The target is a polymer-forming cytoskeletal protein from Eubacteriales.

Target sequence: MNNEKRFECDVVVMPGAELDTDICITGNVYMEKGSNANGYDIDVGESFFANHADFFNVHAGEDFSITRSIGNDVRVEGDVILKDICVLGDVFANGNVSISPNSSVWDVSAMGTVEVQVDVHAQNIMALEKIFKDVKSDAKKLQSKQVEFYLSVS

Starting minibinder sequence: MKKFESLSEIFKELFKKELKNYVVLRFESEEDFEKVLKRLEESKEFDVFVSEVEDEEDGKVFYVVVVNSDMDKRELKKLLNKLKKEVLEE

A model of the two together, with the target as the first chain:
Amino acid sequence: MNNEKRFECDVVVMPGAELDTDICITGNVYMEKGSNANGYDIDVGESFFANHADFFNVHAGEDFSITRSIGNDVRVEGDVILKDICVLGDVFANGNVSISPNSSVWDVSAMGTVEVQVDVHAQNIMALEKIFKDVKSDAKKLQSKQVEFYLSVS
Amino acid sequence: MKKFESLSEIFKELFKKELKNYVVLRFESEEDFEKVLKRLEESKEFDVFVSEVEDEEDGKVFYVVVVNSDMDKRELKKLLNKLKKEVLEE
């Protein structure tokens, strides 16, 4: 049984700061460089943002946008944007998912569109509406109403 | 420990072997990376995959350690974060 702290505001996890409990936030969460969730879960009423951070499971009521961050399983009611070398486990979005180059995920599921840029590595990708995938990215299984491939030059 | 040329090669191996129960650690210091890696290998409880990764934007290198185990992922993550703190304070 995990302890949980609740905040009815936005929360910034300051650079180098670490969590010592699960948190539930009604507003937005910002994880700054070097911050660490220490294996605790984060439940965000609005949007989740991270930069060079380490988190575990996250549920966001709106959007999810991270860069150069490591986490685990993510459930997002809005859109997911992974920028620059992110590593996650399973990702679910009610909206769209965009995965920047050199990122790795396990399973991705979106009710909208999934875009997979160059040198992304994933296991299963499901998008209800459409998958856009760079041909130089790996995925074991693609499932969508439409699958479109493209070739970027880098 | 298994050393790979890239993060991509680590994940290809994880996918091939269906090793989904993993946790990732990242280090910007080679010294920190080597200290923690040594401690992980001494325990002999973990499958450890490592790679250097070059950040294209600034050309700096960081180090990724992927740890596969039968342990619960949450507990594994907490254990590895605790280990990292202990080793880096020595």
């Amino acid at each position: 049984m995990n302890n949980e702290k609740r905040f009815e505001c936005d929360v910034v996890v300051m650079p180098g700061a670490e969590l010592d409990t699960d948190i539930c936030i009604t507003g937005n969460v910002y994880m700054e460089k070097g911050s660490n969730a220490n294996g605790y879960d984060i439940d965000v009423g609005e949007s989740f943002f991270a930069n060079h951070a380490d988190f575990f499971n996250v549920h966001a009521g709106e959007d999810f946008s991270i860069t150069r961050s490591i986490g685990n399983d993510v459930r997002v009611e809005g859109d997911v944007i992974l920028k620059d070398i992110c590593v996650l486990g399973d990702v679910f979005a009610n909206g769209n998912v965009s995965i920047s180059p050199n990122s790795s995920v396990w399973d991705v599921s979106a009710m909208g569109t999934v875009e997979v840029q160059v040198d992304v590595h994933a296991q299963n990708i499901m998008a209800l509406e459409k998958i856009f995938k760079d041909v130089k990215s790996d995925a074991k299984k693609l499932q969508s109403k439409q699958v479109e491939f493209y070739l970027s030059v880098s | 420990m298994k050393k790979f040329e890239s993060l991509s090669e680590i994940f290809k191996e994880l996918f091939k072997k269906e090793l989904k129960n993993y946790v990732v650690l990242r280090f910007e210091s080679e010294e920190d990376f080597e200290k923690v890696l040594k401690r992980l290998e001494e325990s002999k409880e973990f499958d450890v995959f490592v790679s250097e990764v070059e950040d294209e934007e600034d050309g700096k290198v960081f180090y990724v350690v992927v740890v596969n185990s039968d342990m619960d992922k949450r507990e594994l993550k907490k254990l590895l974060n605790k280990l990292k703190k202990e080793v880096l304070e020595e």

Nothing here has been tested at the bench: the structures and the effects on binding are all a model's predictions.

The first variant changes asparagine 81 to serine, in the binder's third helix, and scores level with the starting design. Asn81 donates or accepts a hydrogen bond with the target's Asn36, whereas the shorter serine rests against the target's Asn38. The binder's Lys73 also slips off the target's Phe56. The bond to Asn36 appears dispensable, but nothing is gained, so the starting design remains the parent, the best design so far and the one on which each new swap is made.

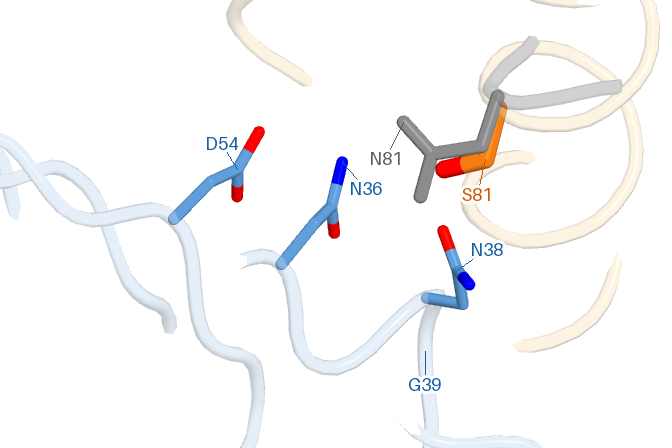
Asparagine 81 to serine beside the target's Asn36, Asn38, Gly39 and Asp54, with the old side chain gray, the new one orange and target residues blue. In every panel, a dashed line is a polar contact in that particular model; the text counts only contacts that most of the models share.

Leucine 14 to isoleucine, in the first helix, is paired with glutamate 57 to aspartate, in a loop. This variant scores below the parent. Ile14 makes fuller contact with the target's Trp106 than leucine does. Asp57, however, loses the glutamate's contact and salt bridge with the target's Arg68 while staying near the like charge of the target's Asp84. The binder's Ser8 and Lys12 also lose interactions with the target's His121 and Asp138, respectively. Keeping a repulsion while losing an attraction is a plausible cost, though neither swap is tested alone.

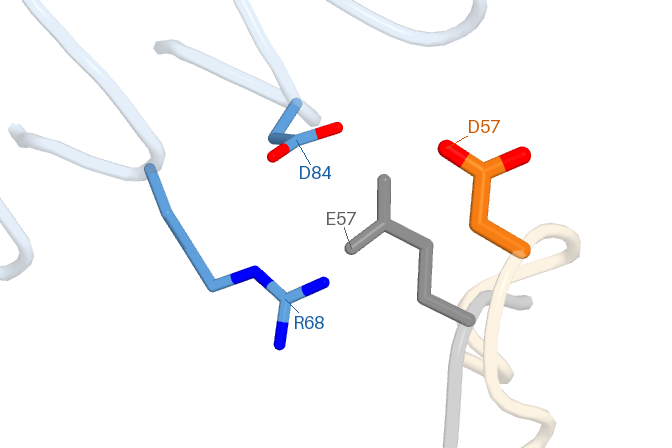
Glutamate 57 to aspartate, with the target's Arg68 and Asp84.

Changing tyrosine 22 to asparagine, in a binder loop, leaves the score about where it was. The tyrosine ring lies against the target's Trp106, which the smaller, polar asparagine only grazes. This suggests that the aromatic contact contributes little. The parent keeps its tyrosine.

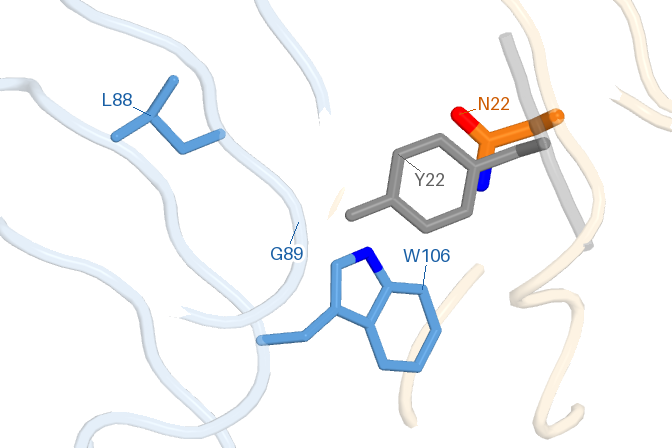
Tyrosine 22 to asparagine near the target's Leu88, Gly89 and Trp106.

With serine 51 changed to aspartate, in the third strand, the binder scores below the parent. Ser51 has no consistent contact with the target, and the model cannot place the variant reliably, so contacts do not explain the loss. Aspartate is generally a poor strand former, and it may unsettle the binder's own fold.

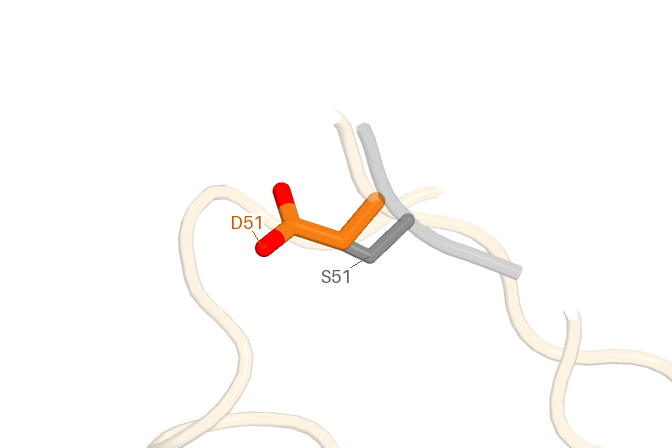
Serine 51 to aspartate, with no target residue near enough to be drawn.

Two swaps come together next, phenylalanine 62 to histidine in the fourth strand and lysine 73 to phenylalanine in the third helix, and the variant scores far below the parent. In the parent, Phe62 touches the target's Ile85, while Lys73 lies along the target's Phe56 and hydrogen bonds to its Asn72. The variant has no dependable binding arrangement. Histidine makes a nonpolar contact more polar, and phenylalanine cannot supply lysine's hydrogen bond. Either change, or both, could be responsible.

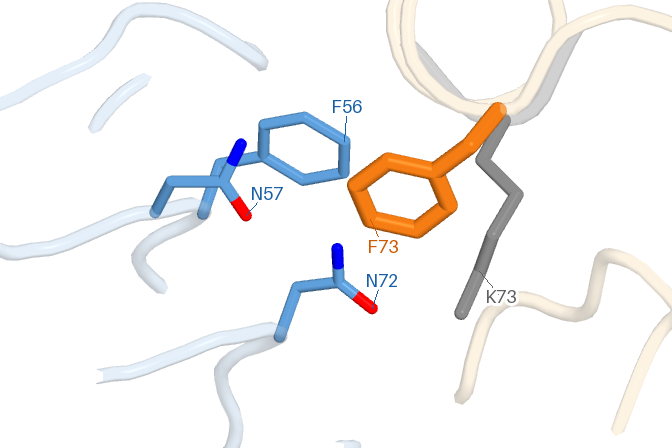
Lysine 73 to phenylalanine, with the variant laid onto the parent's pose beside the target's Phe56, Asn57 and Asn72.

Tyrosine 22 to leucine scores far below the parent. The tyrosine's contact with the target's Trp106 gives way to a complex the model cannot settle on. Loss of the ring is an inadequate explanation, because asparagine also lacks it and is tolerated. The binder's loop may accommodate leucine's branched, wholly nonpolar side chain poorly, but the contacts do not establish a cause.

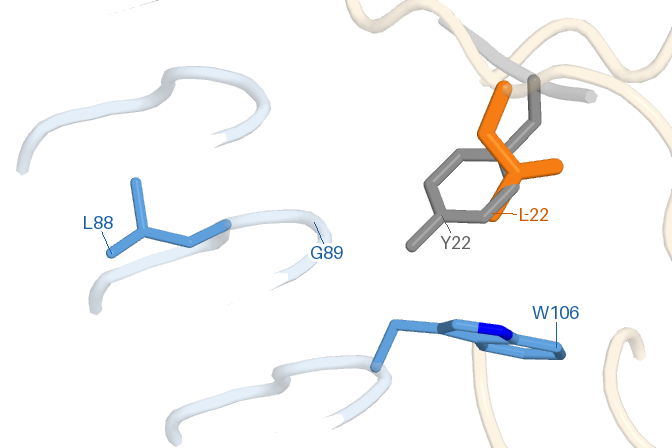
Tyrosine 22 to leucine, shown with the target's Leu88, Gly89 and Trp106.

A variant carrying only phenylalanine 62 to tyrosine scores on a par with the parent. Nonpolar contact with the target's Ile85 is replaced by a hydrogen bond to the target's His52, an interaction the added hydroxyl makes possible. The exchange seems roughly even, and Phe62 stays.

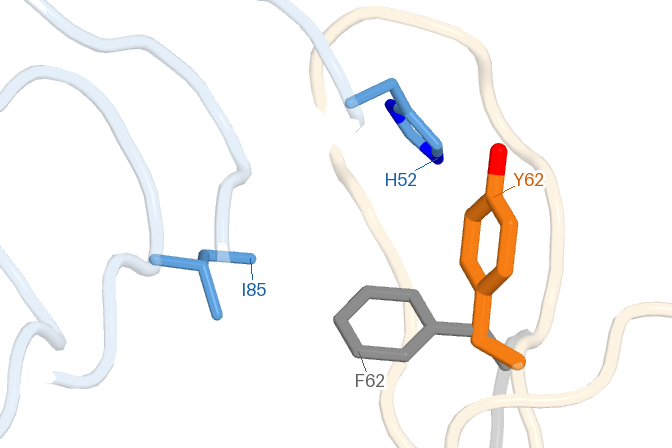
Phenylalanine 62 to tyrosine, with the target's His52 and Ile85.

Enlarging phenylalanine 15 to tryptophan, in the first helix, makes no real difference to the score. Phe15 sits against the target's Trp106, His121, Ala122 and Gln123. Tryptophan keeps these neighbors except for Ala122. The site evidently has room for a larger aromatic ring without rewarding it, and the swap is not carried forward.

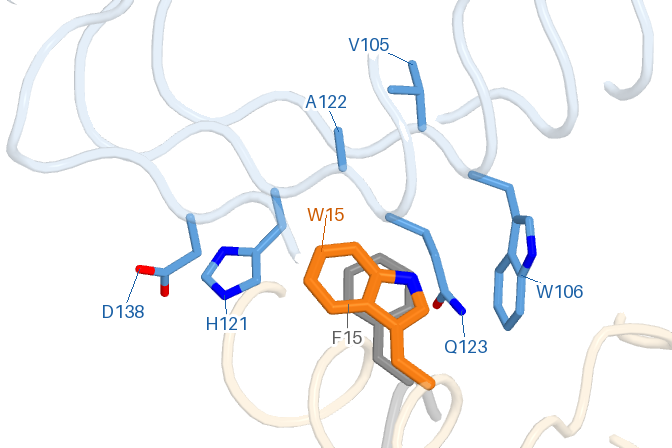
Phenylalanine 15 to tryptophan among the target's Val105, Trp106, His121, Ala122, Gln123 and Asp138.

When arginine 74 becomes threonine, in the third helix, the variant scores far below the parent. Arg74 forms a salt bridge with the target's Asp41, hydrogen bonds to the backbone of its Gly39 and leans on its Phe56. Threonine has neither the charge nor the length to reproduce this, and no convincing complex emerges. The arginine is probably an anchor for this helix.

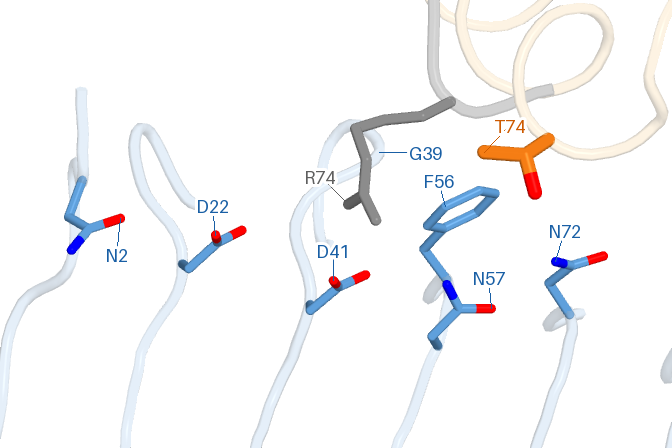
Arginine 74 to threonine, with target residues including Gly39, Asp41 and Phe56.

Lysine 20 to isoleucine, in the loop after the first helix, also scores far below the parent. Lysine suits this spot in two ways: its hydrocarbon stem lies against the target's Trp106, and its charged tip pairs with the target's Asp90 and Asp107. With isoleucine, the binder's placement becomes uncertain. A purely nonpolar side chain leaves those acids without their partner, which likely accounts for the drop.

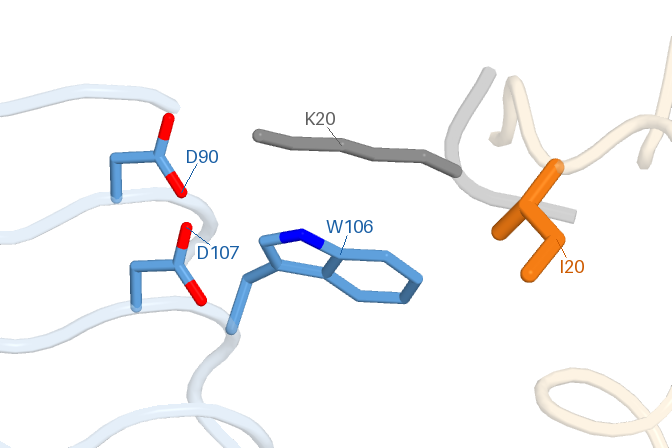
Lysine 20 to isoleucine beside the target's Asp90, Trp106 and Asp107.

Combining leucine 19 to isoleucine, in the same loop, with lysine 78 to arginine, in the third helix, gives a variant that scores above the parent. Residue 19 only brushes the target's Trp106 before and after. Arg78 preserves the lysine's contact with the target's Gly39 and Tyr40 and adds hydrogen bonds to the backbone of the target's Asn38 and Gly39. Elsewhere, the binder's Arg26 loses contact with the target's Ile70, and Lys73 with the target's Phe56. Arginine's broad guanidinium group is well suited to the backbone carbonyls of a loop, making it the likelier contributor, although the pairing prevents a firm assignment. Both swaps enter the new parent.

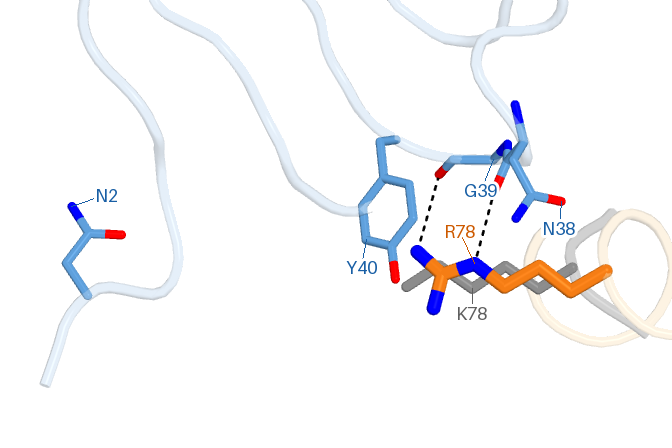
Lysine 78 to arginine, with the target's Asn38, Gly39 and Tyr40.

Tyrosine 22 to leucine, repeated on this background, again scores far below the parent. Tyr22 still meets the target's Trp106 in the parent, and the leucine variant again lacks a trustworthy docked structure. The same result with either leucine or isoleucine at binder position 19 strengthens the case against Leu22 without revealing the mechanism.

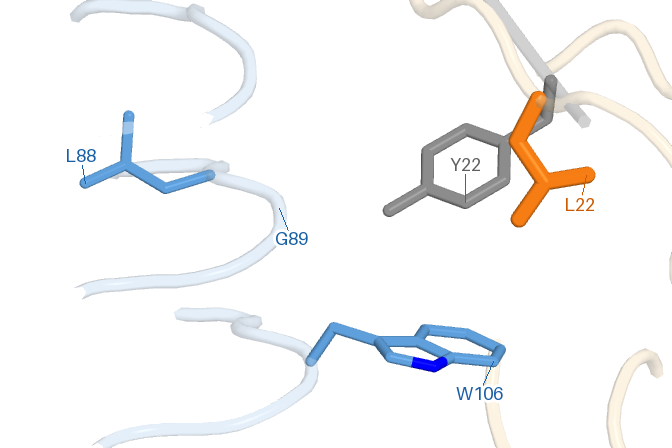
Tyrosine 22 to leucine on the updated parent, near the target's Leu88, Gly89 and Trp106.

Phenylalanine 11 to methionine, in the first helix, scores above the parent. Methionine touches the same target residues as the ring it replaces, Val87 and Ser104, and the differences lie around it. The binder's Ser8 gains a backbone hydrogen bond with the target's His121, and Phe15 extends its contact to the target's Ser104 and Val105. Meanwhile Tyr22 leaves the target's Trp106, and Arg26 leaves its His52. A slimmer, more flexible side chain may let the helix settle closer to the target, improving its neighbors' fit. Met11 is carried forward.

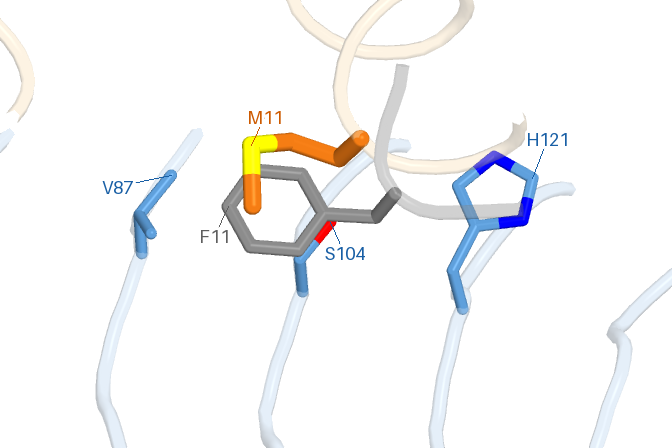
Phenylalanine 11 to methionine, with the target's Val87, Ser104 and His121.

Changing methionine 11 to proline along with phenylalanine 15 to threonine puts the score below the parent's. Pro11 keeps the target's Ser104 but loses its Val87, as does the binder's Tyr22. Phe15 spans the target from Ser104 to Trp106 and from His121 to Gln123, whereas Thr15 reaches only Gln123 and lacks the parent's backbone hydrogen bond there. Both swaps shrink the helix's nonpolar face, and proline may also distort the helix. Their shares of the loss cannot be separated.

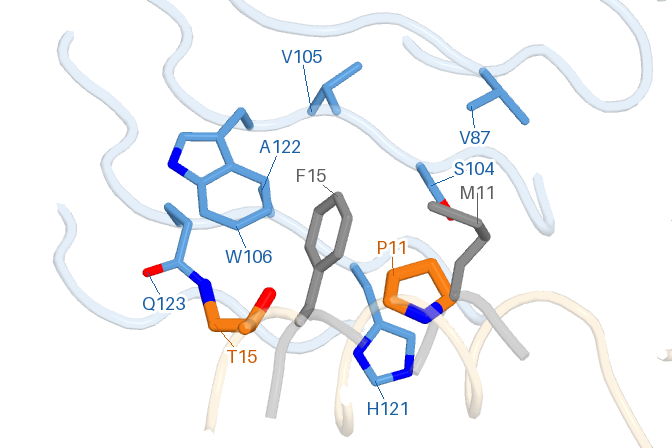
Methionine 11 to proline and phenylalanine 15 to threonine, facing target residues including Val87, Ser104, Trp106, His121 and Gln123.

Shortening leucine 7 to valine, in the same helix, yields a variant that scores far below the parent. Leucine rests on the target's Val87, while valine just skims Val87 and Ser104. The binder's Ser8 loses its backbone hydrogen bond with the target's His121, and Phe15 withdraws from the target's Ser104 and Val105. Lys20 regains the target's Asp107 and Tyr22 its Trp106, but these do not compensate. Since the gains that came with Met11 disappear, leucine's reach seems necessary to seat the helix.

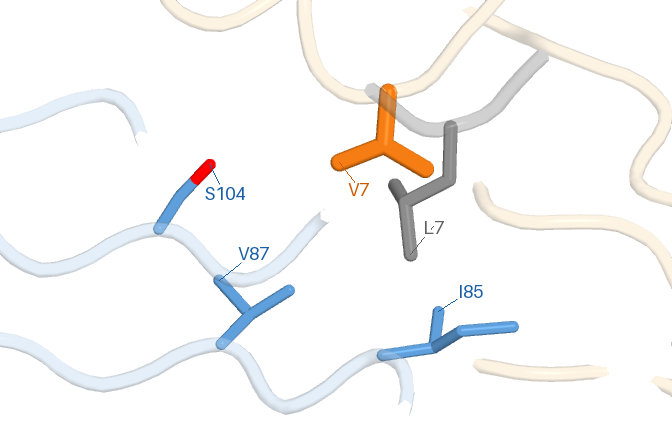
Leucine 7 to valine near the target's Ile85, Val87 and Ser104.

Aspartate 58 to glutamate, in the fourth strand, scores above the parent. Asp58 has no lasting contact with the target. With an extra methylene, Glu58 forms a salt bridge with the target's Lys33 and both touches and hydrogen bonds to its His52. The binder's Arg26 gives up interactions with the target's Arg68 backbone and Ile70, but Glu57 is no longer close to the like-charged Asp84 of the target. The charge at position 58 is unchanged, so the benefit most likely comes from reach. The swap is kept.

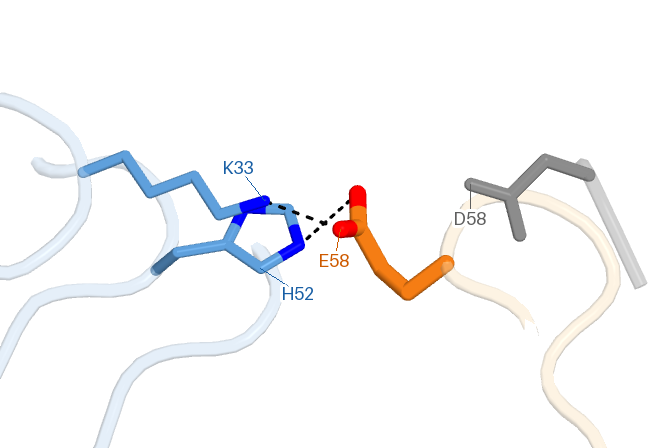
Aspartate 58 to glutamate, with the old binder laid onto the new pose beside the target's Lys33 and His52.

This variant is the best overall. It carries phenylalanine 11 to methionine, leucine 19 to isoleucine, aspartate 58 to glutamate and lysine 78 to arginine. It scores far above the starting design, and its interface is predicted with confidence.

Final sequence: MKKFESLSEIMKELFKKEIKNYVVLRFESEEDFEKVLKRLEESKEFDVFVSEVEDEEEGKVFYVVVVNSDMDKRELKRLLNKLKKEVLEE

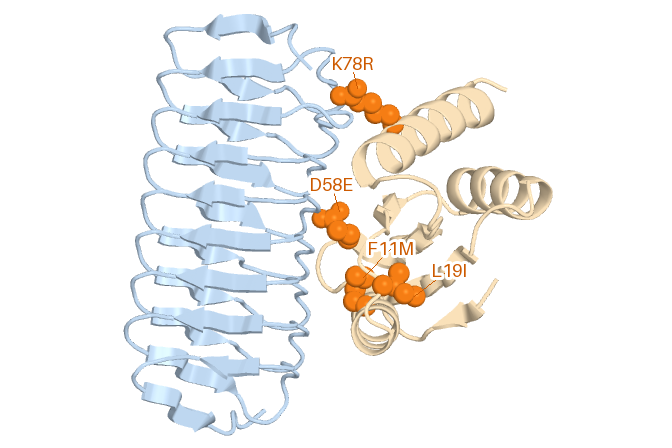
The whole final complex, with the target pale blue, the binder pale orange and the side chains that differ from the start as orange spheres.

Against this target, the predictions favor a closely fitted nonpolar helix face supported by long, charged side chains. On the binder's first helix, they favor leucine at 7 and flexible methionine at 11 against the target's Val87, and an aromatic ring at 15 against the surface around the target's Trp106 and His121. Binder position 20 calls for a residue like lysine, able to lie along Trp106 and pair with the target's Asp90.

On the third helix, the predictions favor Arg74 for the target's Asp41, Gly39 and Phe56. Arg78 suits the target's backbone at Asn38 and Gly39, though its benefit is seen only together with Ile19. Glutamate is preferred at binder position 58 to reach the target's Lys33 and His52, and more tentatively at 57 to meet its Arg68.

Asparagine at binder position 22, tyrosine at 62, tryptophan at 15 and serine at 81 are tolerated without gain. The predictions argue against valine at 7, isoleucine at 20, leucine at 22, aspartate at 51 and threonine at 74, and against the pairs Ile14 with Asp57, His62 with Phe73, and Pro11 with Thr15.